# Designing a nanobody against a RelE/ParE family toxin

The target is a type II toxin-antitoxin system RelE/ParE family toxin from the DPANN group.

Target sequence: MSYQLKWSNLALESLEKLPFEIAERILKKLDQVKENPKHFIEGLVGLDFKKVRVGDYRVLVDLLENEKIIAIRDLGHRKNIYKKYKTD

Starting nanobody, numbered sequentially along the chain: QVQLQESGGGLVQPGGSLRLSCIASGRTFLIFAIGWFRQVPGKERTFVSGIIWRSGRTYYVNSVKGRFTISRDRAKNTVYLQMNSLKPEDTAVYYCAANLLDSGGYYWGQGTQVTVSS

Co-folded model of the target and the binder:
Amino acid sequence: MSYQLKWSNLALESLEKLPFEIAERILKKLDQVKENPKHFIEGLVGLDFKKVRVGDYRVLVDLLENEKIIAIRDLGHRKNIYKKYKTD
Amino acid sequence: QVQLQESGGGLVQPGGSLRLSCIASGRTFLIFAIGWFRQVPGKERTFVSGIIWRSGRTYYVNSVKGRFTISRDRAKNTVYLQMNSLKPEDTAVYYCAANLLDSGGYYWGQGTQVTVSS
Repeated sequence: MSYQLKWSNLALESLEKLPFEIAERILKKLDQVKENPKHFIEGLVGLDFKKVRVGDYRVLVDLLENEKIIAIRDLGHRKNIYKKYKTD
Repeated sequence: QVQLQESGGGLVQPGGSLRLSCIASGRTFLIFAIGWFRQVPGKERTFVSGIIWRSGRTYYVNSVKGRFTISRDRAKNTVYLQMNSLKPEDTAVYYCAANLLDSGGYYWGQGTQVTVSS
């Protein structure tokens, strides 16, 4: 039942820029998500990927159910993260 | 799994120096950050210094800034803590700890004793 996490380079760069306490919280949350992904992973309107909420932060993921992989695309503050992926 | 082994502790006089080493083995590609914590008997472990594995970004508790320097050698899977201008209050067991990309906790070494006394 446990999924594996796969990190994009962009997601790693984003994690490294966060205050350390926030990065720790995100890693702790993802540990929970691996064990029960459908409970924590939510869809996004108009986008092919999904999200995980961690306080004011969002982790953008693909859920690859056949492979048992959660692919982490990017992460950031909820107020900013979607601007990269939406057109005006 | 990741395993951590500290070395380099010992007895030193005030004003002296020591260099601690922490060698990581196992699935070291999962390392996000490695840090040093210290513990005095009867008290909880407290943060001393840390380094983000990929970027090299460093962190220090205020009481050691300017005296301690953390560094890493990614090719050797090793983190170092250079401790200069040591004071009696630096006396503690020093633990290496790793924060991994696939888990939400710390993996701890066994500790190395540092004693600063005249």

All structures here are computed, and the effects on binding are predictions that no experiment has tested.

## CDR3, CDR1 and the target's helices

The first trial changes L to D at position 100 and S to R at position 103 in the binder's CDR3. Both original residues graze target L27, and S103 also brushes target D31. What is the predicted consequence for binding?

Binding is predicted to fall sharply. Binder D100 finds no stable contact, and R103 only skims target D31 and K34. A charge near a leucine may be costly, but either substitution could be responsible.

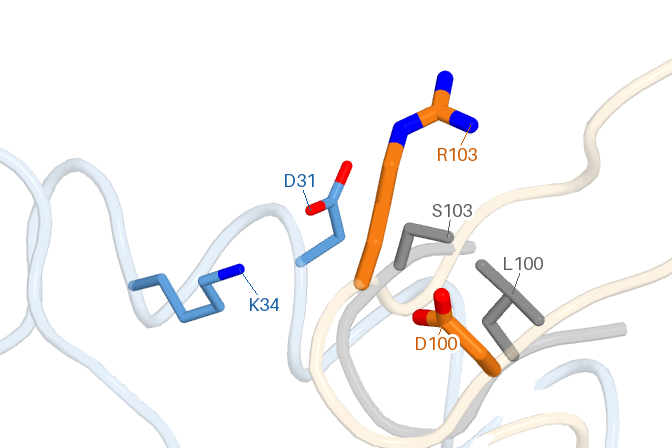
L to D at position 100 and S to R at position 103 beside target D31 and K34, with old side chains gray, new ones orange and target residues blue. Throughout, dashed lines are the polar contacts of just the one model drawn; a bond that most other predictions lack is treated as absent in the text.

Binder A33, in CDR1, rests against target F20. In what direction, if any, would A to P at position 33 move binding?

Steeply downward, the prediction says. Proline still rests on target F20, so the contacts do not explain the loss. Its ring restricts the backbone and removes an amide hydrogen, which this position may not tolerate.

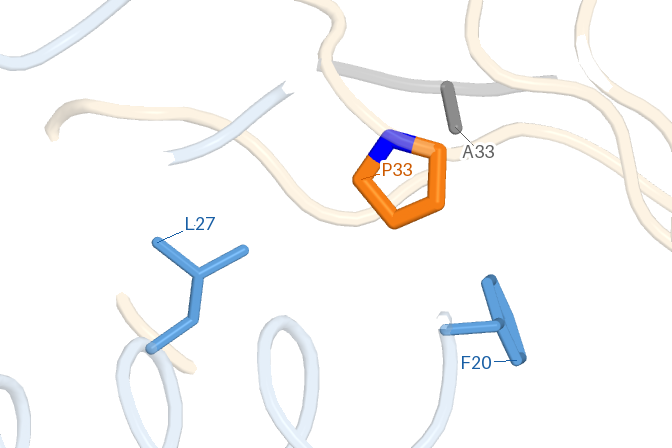
A to P at position 33, with target F20 and L27.

Binder N99, in CDR3, lies in faint contact with the target's helical residues F20, E24 and L27. Does N to L at position 99 compromise recognition?

No, predicted recognition improves, and this design becomes the incumbent, the best so far and the base for further substitutions. Leucine settles against the same residues, although binder G104 loses its backbone hydrogen bond to target D31. A nonpolar side chain probably suits target F20 and L27 better than an amide that prefers water.

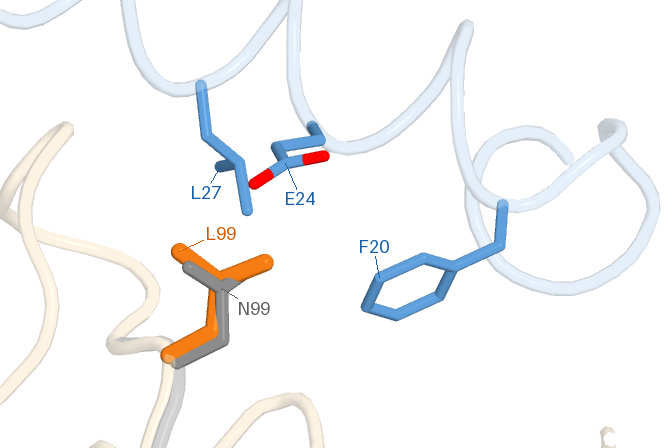
N to L at position 99, with target F20, E24 and L27.

Binder L101 lies against target W7, in a strand, and L12, in a helix, and its backbone hydrogen-bonds to W7. What does L to F at position 101 mean for binding?

Predicted binding is reduced. Phenylalanine keeps those contacts, while binder R54 leaves target L12 and binder Y59 gains a hydrogen bond to the backbone of target L18. The larger ring may nudge the binder into a poorer fit.

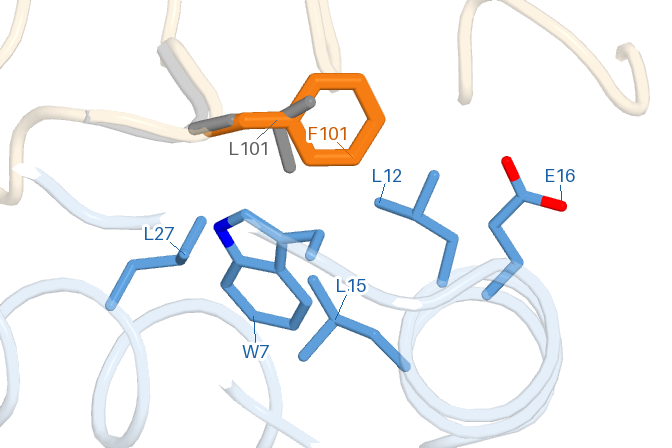
L to F at position 101, with target W7, L12, L15, E16 and L27.

## CDR2 and the middle of CDR3

Binder S55, in CDR2, just reaches target E16, while binder S103 skims target L27 and D31. Which way would binding move with S to E at position 55 and S to N at position 103?

It is predicted to stay about level, and the incumbent stands. Binder E55 leans on target E16, N103 brushes target D31, and binder R57 gains a hydrogen bond to the backbone of target L18. These peripheral positions may accept such polar replacements, or the effects may cancel.

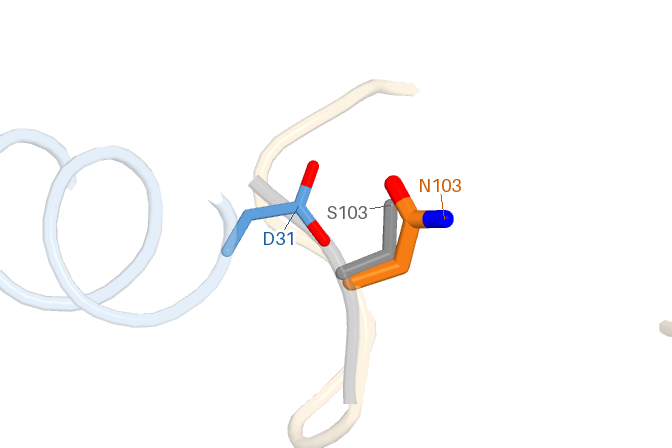
S to N at position 103, with target D31.

Binder D102 hydrogen-bonds through its backbone to target K34. Does D to I at position 102 impair recognition?

Yes, in the prediction it does. The backbone bond survives, so the contacts offer no explanation. Aspartate's negative charge may be useful near the lysine, or its side chain may help shape the loop.

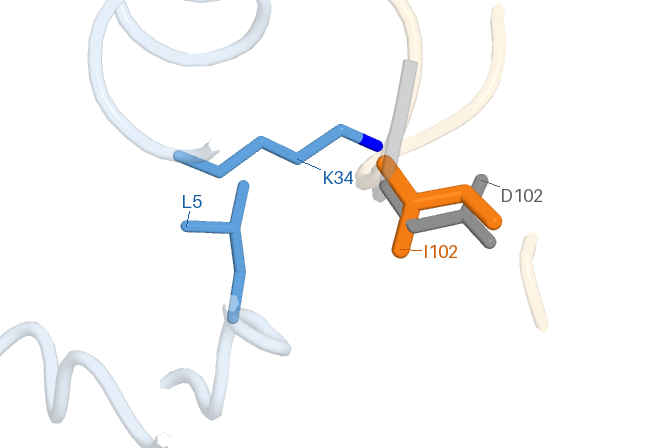
D to I at position 102, with target L5 and K34.

Binder I52, in CDR2, presses on target E16 and F20, and binder S103 still lightly meets target L27 and D31. What follows from I to V at position 52 together with S to G at position 103?

Weaker binding is predicted. Valine keeps target E16 but loses F20, and glycine only grazes target L5, L27 and D31. Shortening position 52 plausibly uncovers part of the aromatic ring, though a more flexible CDR3 could also contribute.

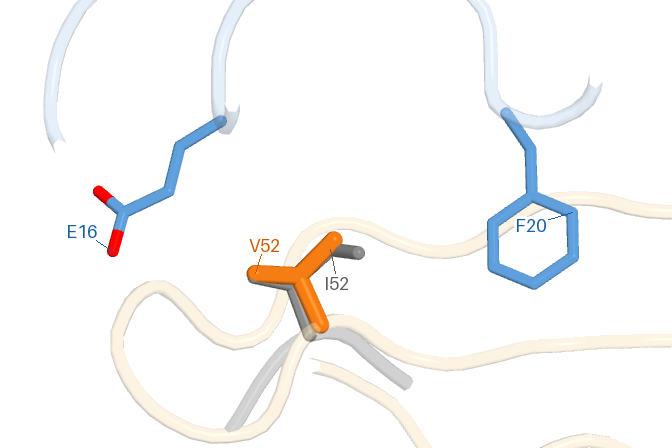
I to V at position 52, with target E16 and F20.

## The surface from target W7 to L27

Binder F32, in CDR1, nestles against target L15, E16, A23 and L27, while binder L100 has only a glancing contact with L27. Where would F to Y at position 32 and L to M at position 100 take binding?

Upward, by prediction, and both substitutions enter the incumbent. Tyrosine stays against target L15, A23 and L27 and adds a hydrogen bond to the backbone of L15. Methionine remains at the fringe of L27. Binder R54 gains a salt bridge to target E13, while binder A33 slips off target F20. The new hydroxyl is an appealing explanation, since it adds a polar anchor without giving up the ring, but this pair does not isolate it.

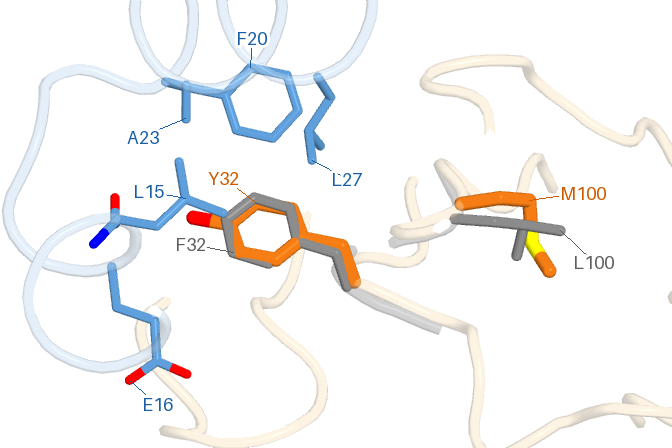
F to Y at position 32 and L to M at position 100, with target L15, E16, F20, A23 and L27.

In this incumbent, binder L101 still sits against target W7 and L12. Does L to I at position 101 harm recognition?

No, predicted recognition is essentially unaffected, and leucine stays. Isoleucine keeps target W7 but loses L12. Binder Y32 trades target A23 for E16, binder A33 regains target F20, and binder R57 hydrogen-bonds to the backbone of target K17. A nonpolar side chain of equal size seems to be accommodated by small adjustments.

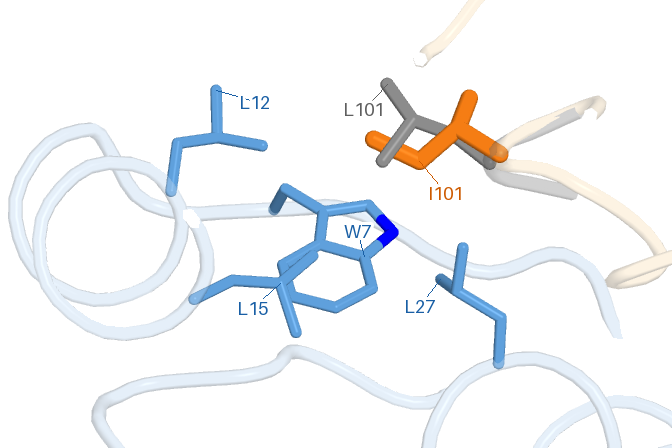
L to I at position 101, with target W7, L12, L15 and L27.

Another trial pairs L to I at position 101 with Y to Q at position 106. Binder L101 contacts target W7 and L12, and binder Y106, in CDR3, both lies against target E24 and hydrogen-bonds to it. How does this variant fare?

Its predicted binding is much reduced. Isoleucine contacts target W7 and L27, and glutamine keeps a hydrogen bond to E24 but no longer lies against it. Since isoleucine alone made little difference, position 106 is the likely cause, suggesting that the ring matters beyond the bond.

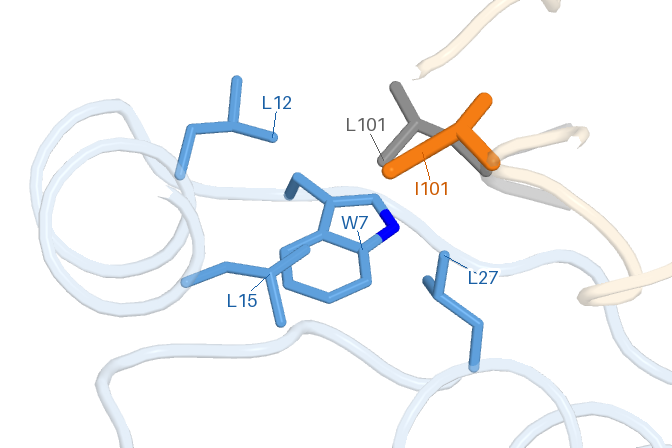
L to I at position 101, with target W7, L12, L15 and L27.

Binder D102 still offers its backbone hydrogen bond to target K34. In what direction would D to Y at position 102 shift binding?

The prediction points far downward. Tyrosine retains the bond and even adds contact with target L5. As with isoleucine here, losing the small acidic side chain seems to cost something that the visible contacts do not reveal.

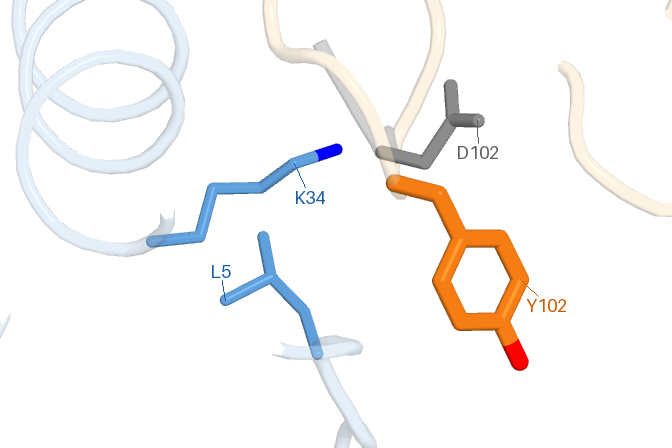
D to Y at position 102, with target L5 and K34.

Consider L to D at position 101 with Y to R at position 106, replacing the binder's partners for target W7 and L12 and for target E24, respectively. Is recognition compromised?

Yes, severely, according to the prediction. The model cannot place the binder reliably, so no new contacts can be trusted. Aspartate should be a poor match for a nonpolar patch, but the simultaneous loss of tyrosine prevents assigning blame.

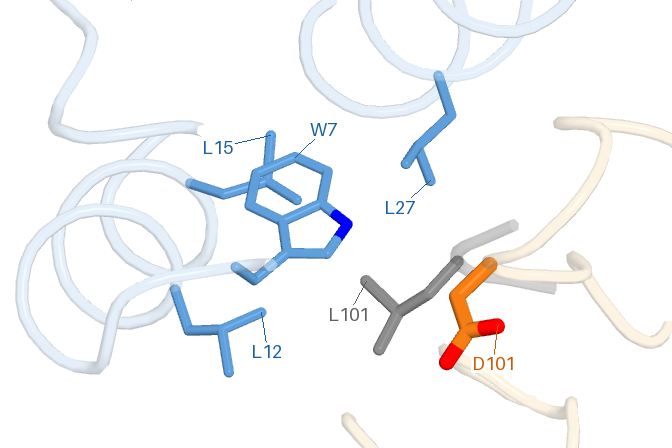
L to D at position 101, with target W7, L12, L15 and L27.

Binder Y32 covers target L15, A23 and L27 and hydrogen-bonds to the backbone of L15. What is the consequence of Y to E at position 32?

A large loss of binding is predicted. Glutamate still meets target L15 and L27 but gives up A23 and the hydrogen bond. Binder I52 loses target F20 and binder R54 its salt bridge to target E13, although binder A33 regains F20 and binder R57 bonds to the backbone of target K17. Burying a charge among nonpolar residues probably costs more than those adjustments recover.

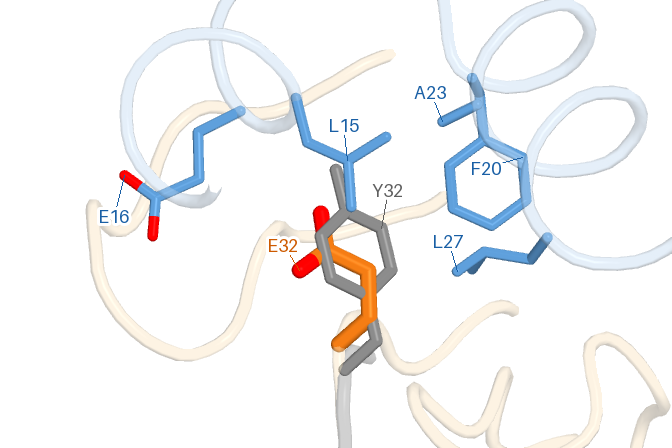
Y to E at position 32, with target L15, E16, F20, A23 and L27.

## Around target E16, E24 and D31

Binder S55 grazes target E16, and binder Y106 holds target E24 by packing and a hydrogen bond. Which way would S to Y at position 55 and Y to H at position 106 move binding?

Strongly downward, in the model. The new tyrosine rests on target E16, but histidine scarcely reaches E24, and binder R54 loses its salt bridge to target E13. The weakened hold on E24 echoes the glutamine result, though bulk at position 55 may share the blame.

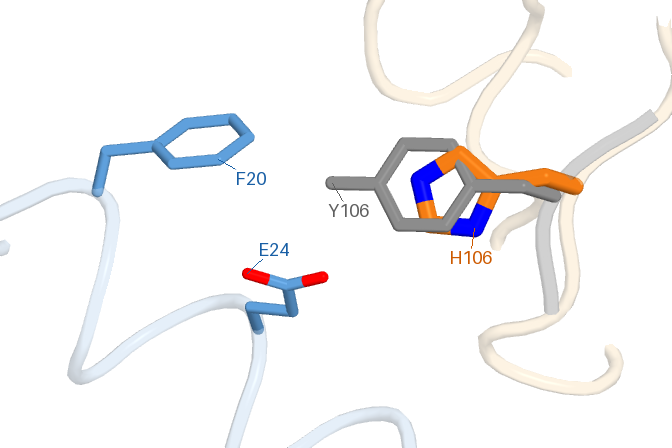
Y to H at position 106, with target F20 and E24.

Binder G104, in CDR3, now makes a backbone hydrogen bond to target K28. Does G to S at position 104 compromise recognition?

Yes, predicted recognition suffers greatly. The bond disappears, leaving serine in faint contact with target D31. Glycine may permit a backbone shape or a close approach that even a small side chain obstructs.

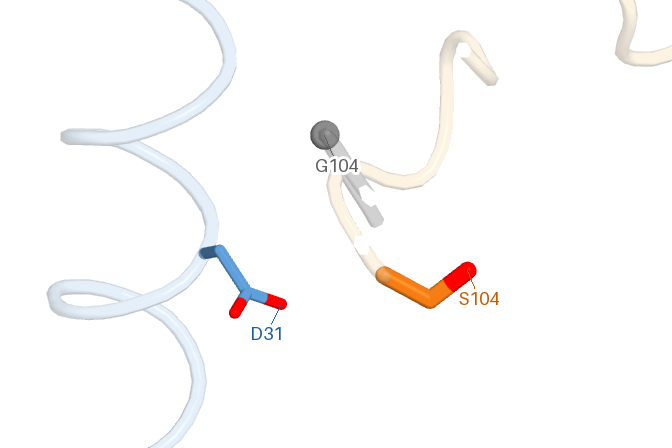
G to S at position 104, with target D31 and the old binder laid onto the new pose.

What happens when G to S at position 104 is joined by Y to R at position 106, altering both the residue bonded to target K28 and the one holding target E24?

Predicted binding is again far below the incumbent's. Serine now lies against target K28 and D31 and hydrogen-bonds to D31, while arginine forms a salt bridge with E24. These attractive contacts do not rescue the design. Because serine alone was already very damaging, arginine's own effect is unclear.

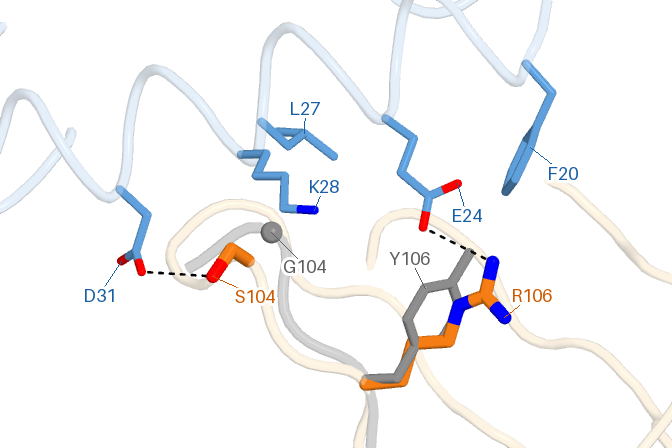
G to S at position 104 and Y to R at position 106, with target F20, E24, L27, K28 and D31.

Binder S55 and M100 make only light contact, with target E16 and L27 respectively. Where would S to K at position 55 and M to L at position 100 send binding?

Downward, the model predicts. Lysine leans on target E16 without forming a salt bridge, and the restored leucine just brushes L27. The contacts do not explain the decline, but it cautions against crediting the earlier gain entirely to binder Y32, since methionine may contribute.

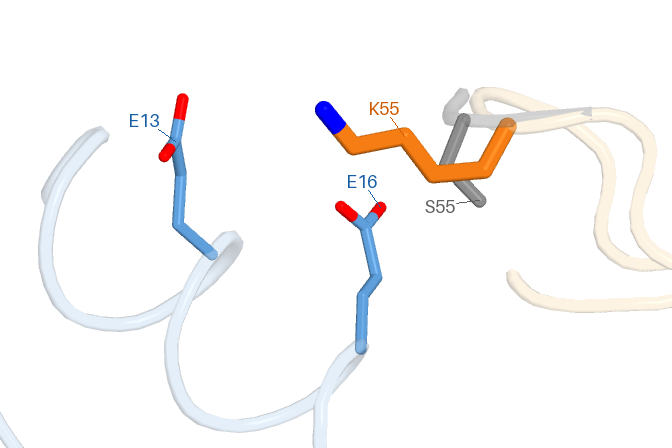
S to K at position 55, with target E13 and E16.

Binder I52 sits against target E16 and F20, while binder G105, in CDR3, has no lasting contact. Do I to L at position 52 and G to K at position 105 compromise recognition?

No, predicted recognition improves, and both join the incumbent. Leucine keeps target E16 and F20, lysine just reaches target D31, and binder A33 returns to F20. Leucine's branching may fit the ring better, or lysine may feel the attraction of the aspartate. The pair leaves the credit undecided.

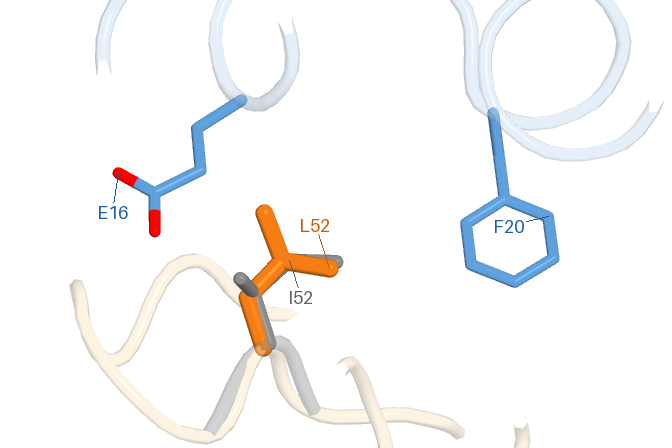
I to L at position 52, with target E16 and F20.

Binder R54, in CDR2, rests on target L12 and E16 and forms a salt bridge with E16, while binder L101 covers target W7 and L12. What is the consequence of R to E at position 54 with L to V at position 101?

Binding is predicted to be greatly reduced. Glutamate loses the salt bridge and hardly meets E16. Valine contacts W7 and bonds to it through the backbone, but neither new residue reaches L12. Binder Y32 picks up target E16, and binder A33 loses target F20. Charge repulsion and reduced nonpolar coverage are both plausible causes.

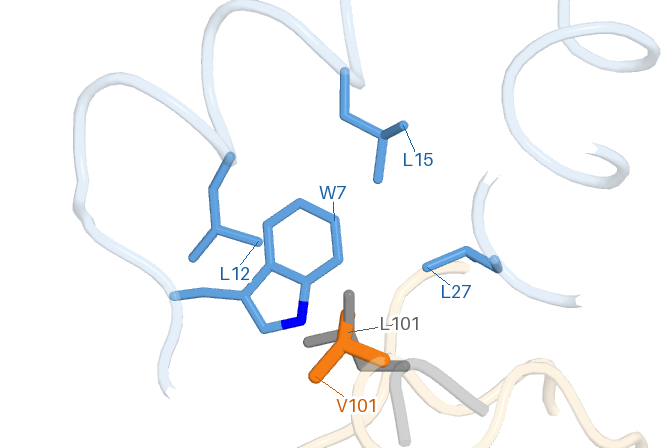
L to V at position 101, with target W7, L12, L15 and L27.

## What this target wants from a binder

The best design carries F to Y at position 32, I to L at position 52, N to L at position 99, L to M at position 100 and G to K at position 105. Its interface is modelled with confidence, and it is predicted to bind far better than the starting nanobody.

Final sequence: QVQLQESGGGLVQPGGSLRLSCIASGRTFLIYAIGWFRQVPGKERTFVSGILWRSGRTYYVNSVKGRFTISRDRAKNTVYLQMNSLKPEDTAVYYCAALMLDSGKYYWGQGTQVTVSS

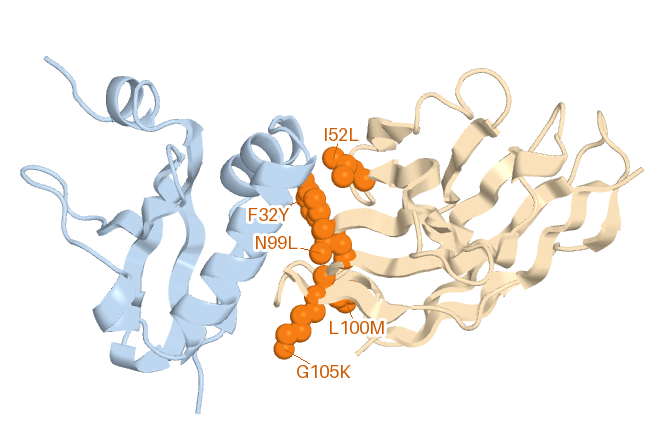
The whole final complex, with the target pale blue, the binder pale orange and side chains that differ from the start as orange spheres.

The predictions favor close nonpolar coverage of the target's helical surface. Binder A33, L52, Y59 and L99 gather around target F20, and L99 also reaches target L27; leucine at 99 is the only gain traced to a single substitution. Binder Y32 supplies an aromatic ring for target L15, A23 and L27, plus a hydroxyl for the backbone of L15. Beside target W7, binder position 101 is best served by leucine or isoleucine.

Around that core, the predictions favor keeping binder Y106 against target E24, the small acidic D102 near target K34, and glycine at 104. Binder R54 and R57 hold target E16 by a salt bridge and a backbone hydrogen bond, respectively. The evidence for binder R54, L52, M100 and K105 comes only from paired substitutions, and R57 and Y59 were never varied.

In the binder, the predictions argue against proline at 33, phenylalanine at 101, large uncharged residues at 102, serine at 104, and acidic side chains facing the nonpolar surface, most clearly at 32. They favor preserving the fit of the core over adding contacts at its edge, where extra packing or a new salt bridge often accompanies weaker predicted binding.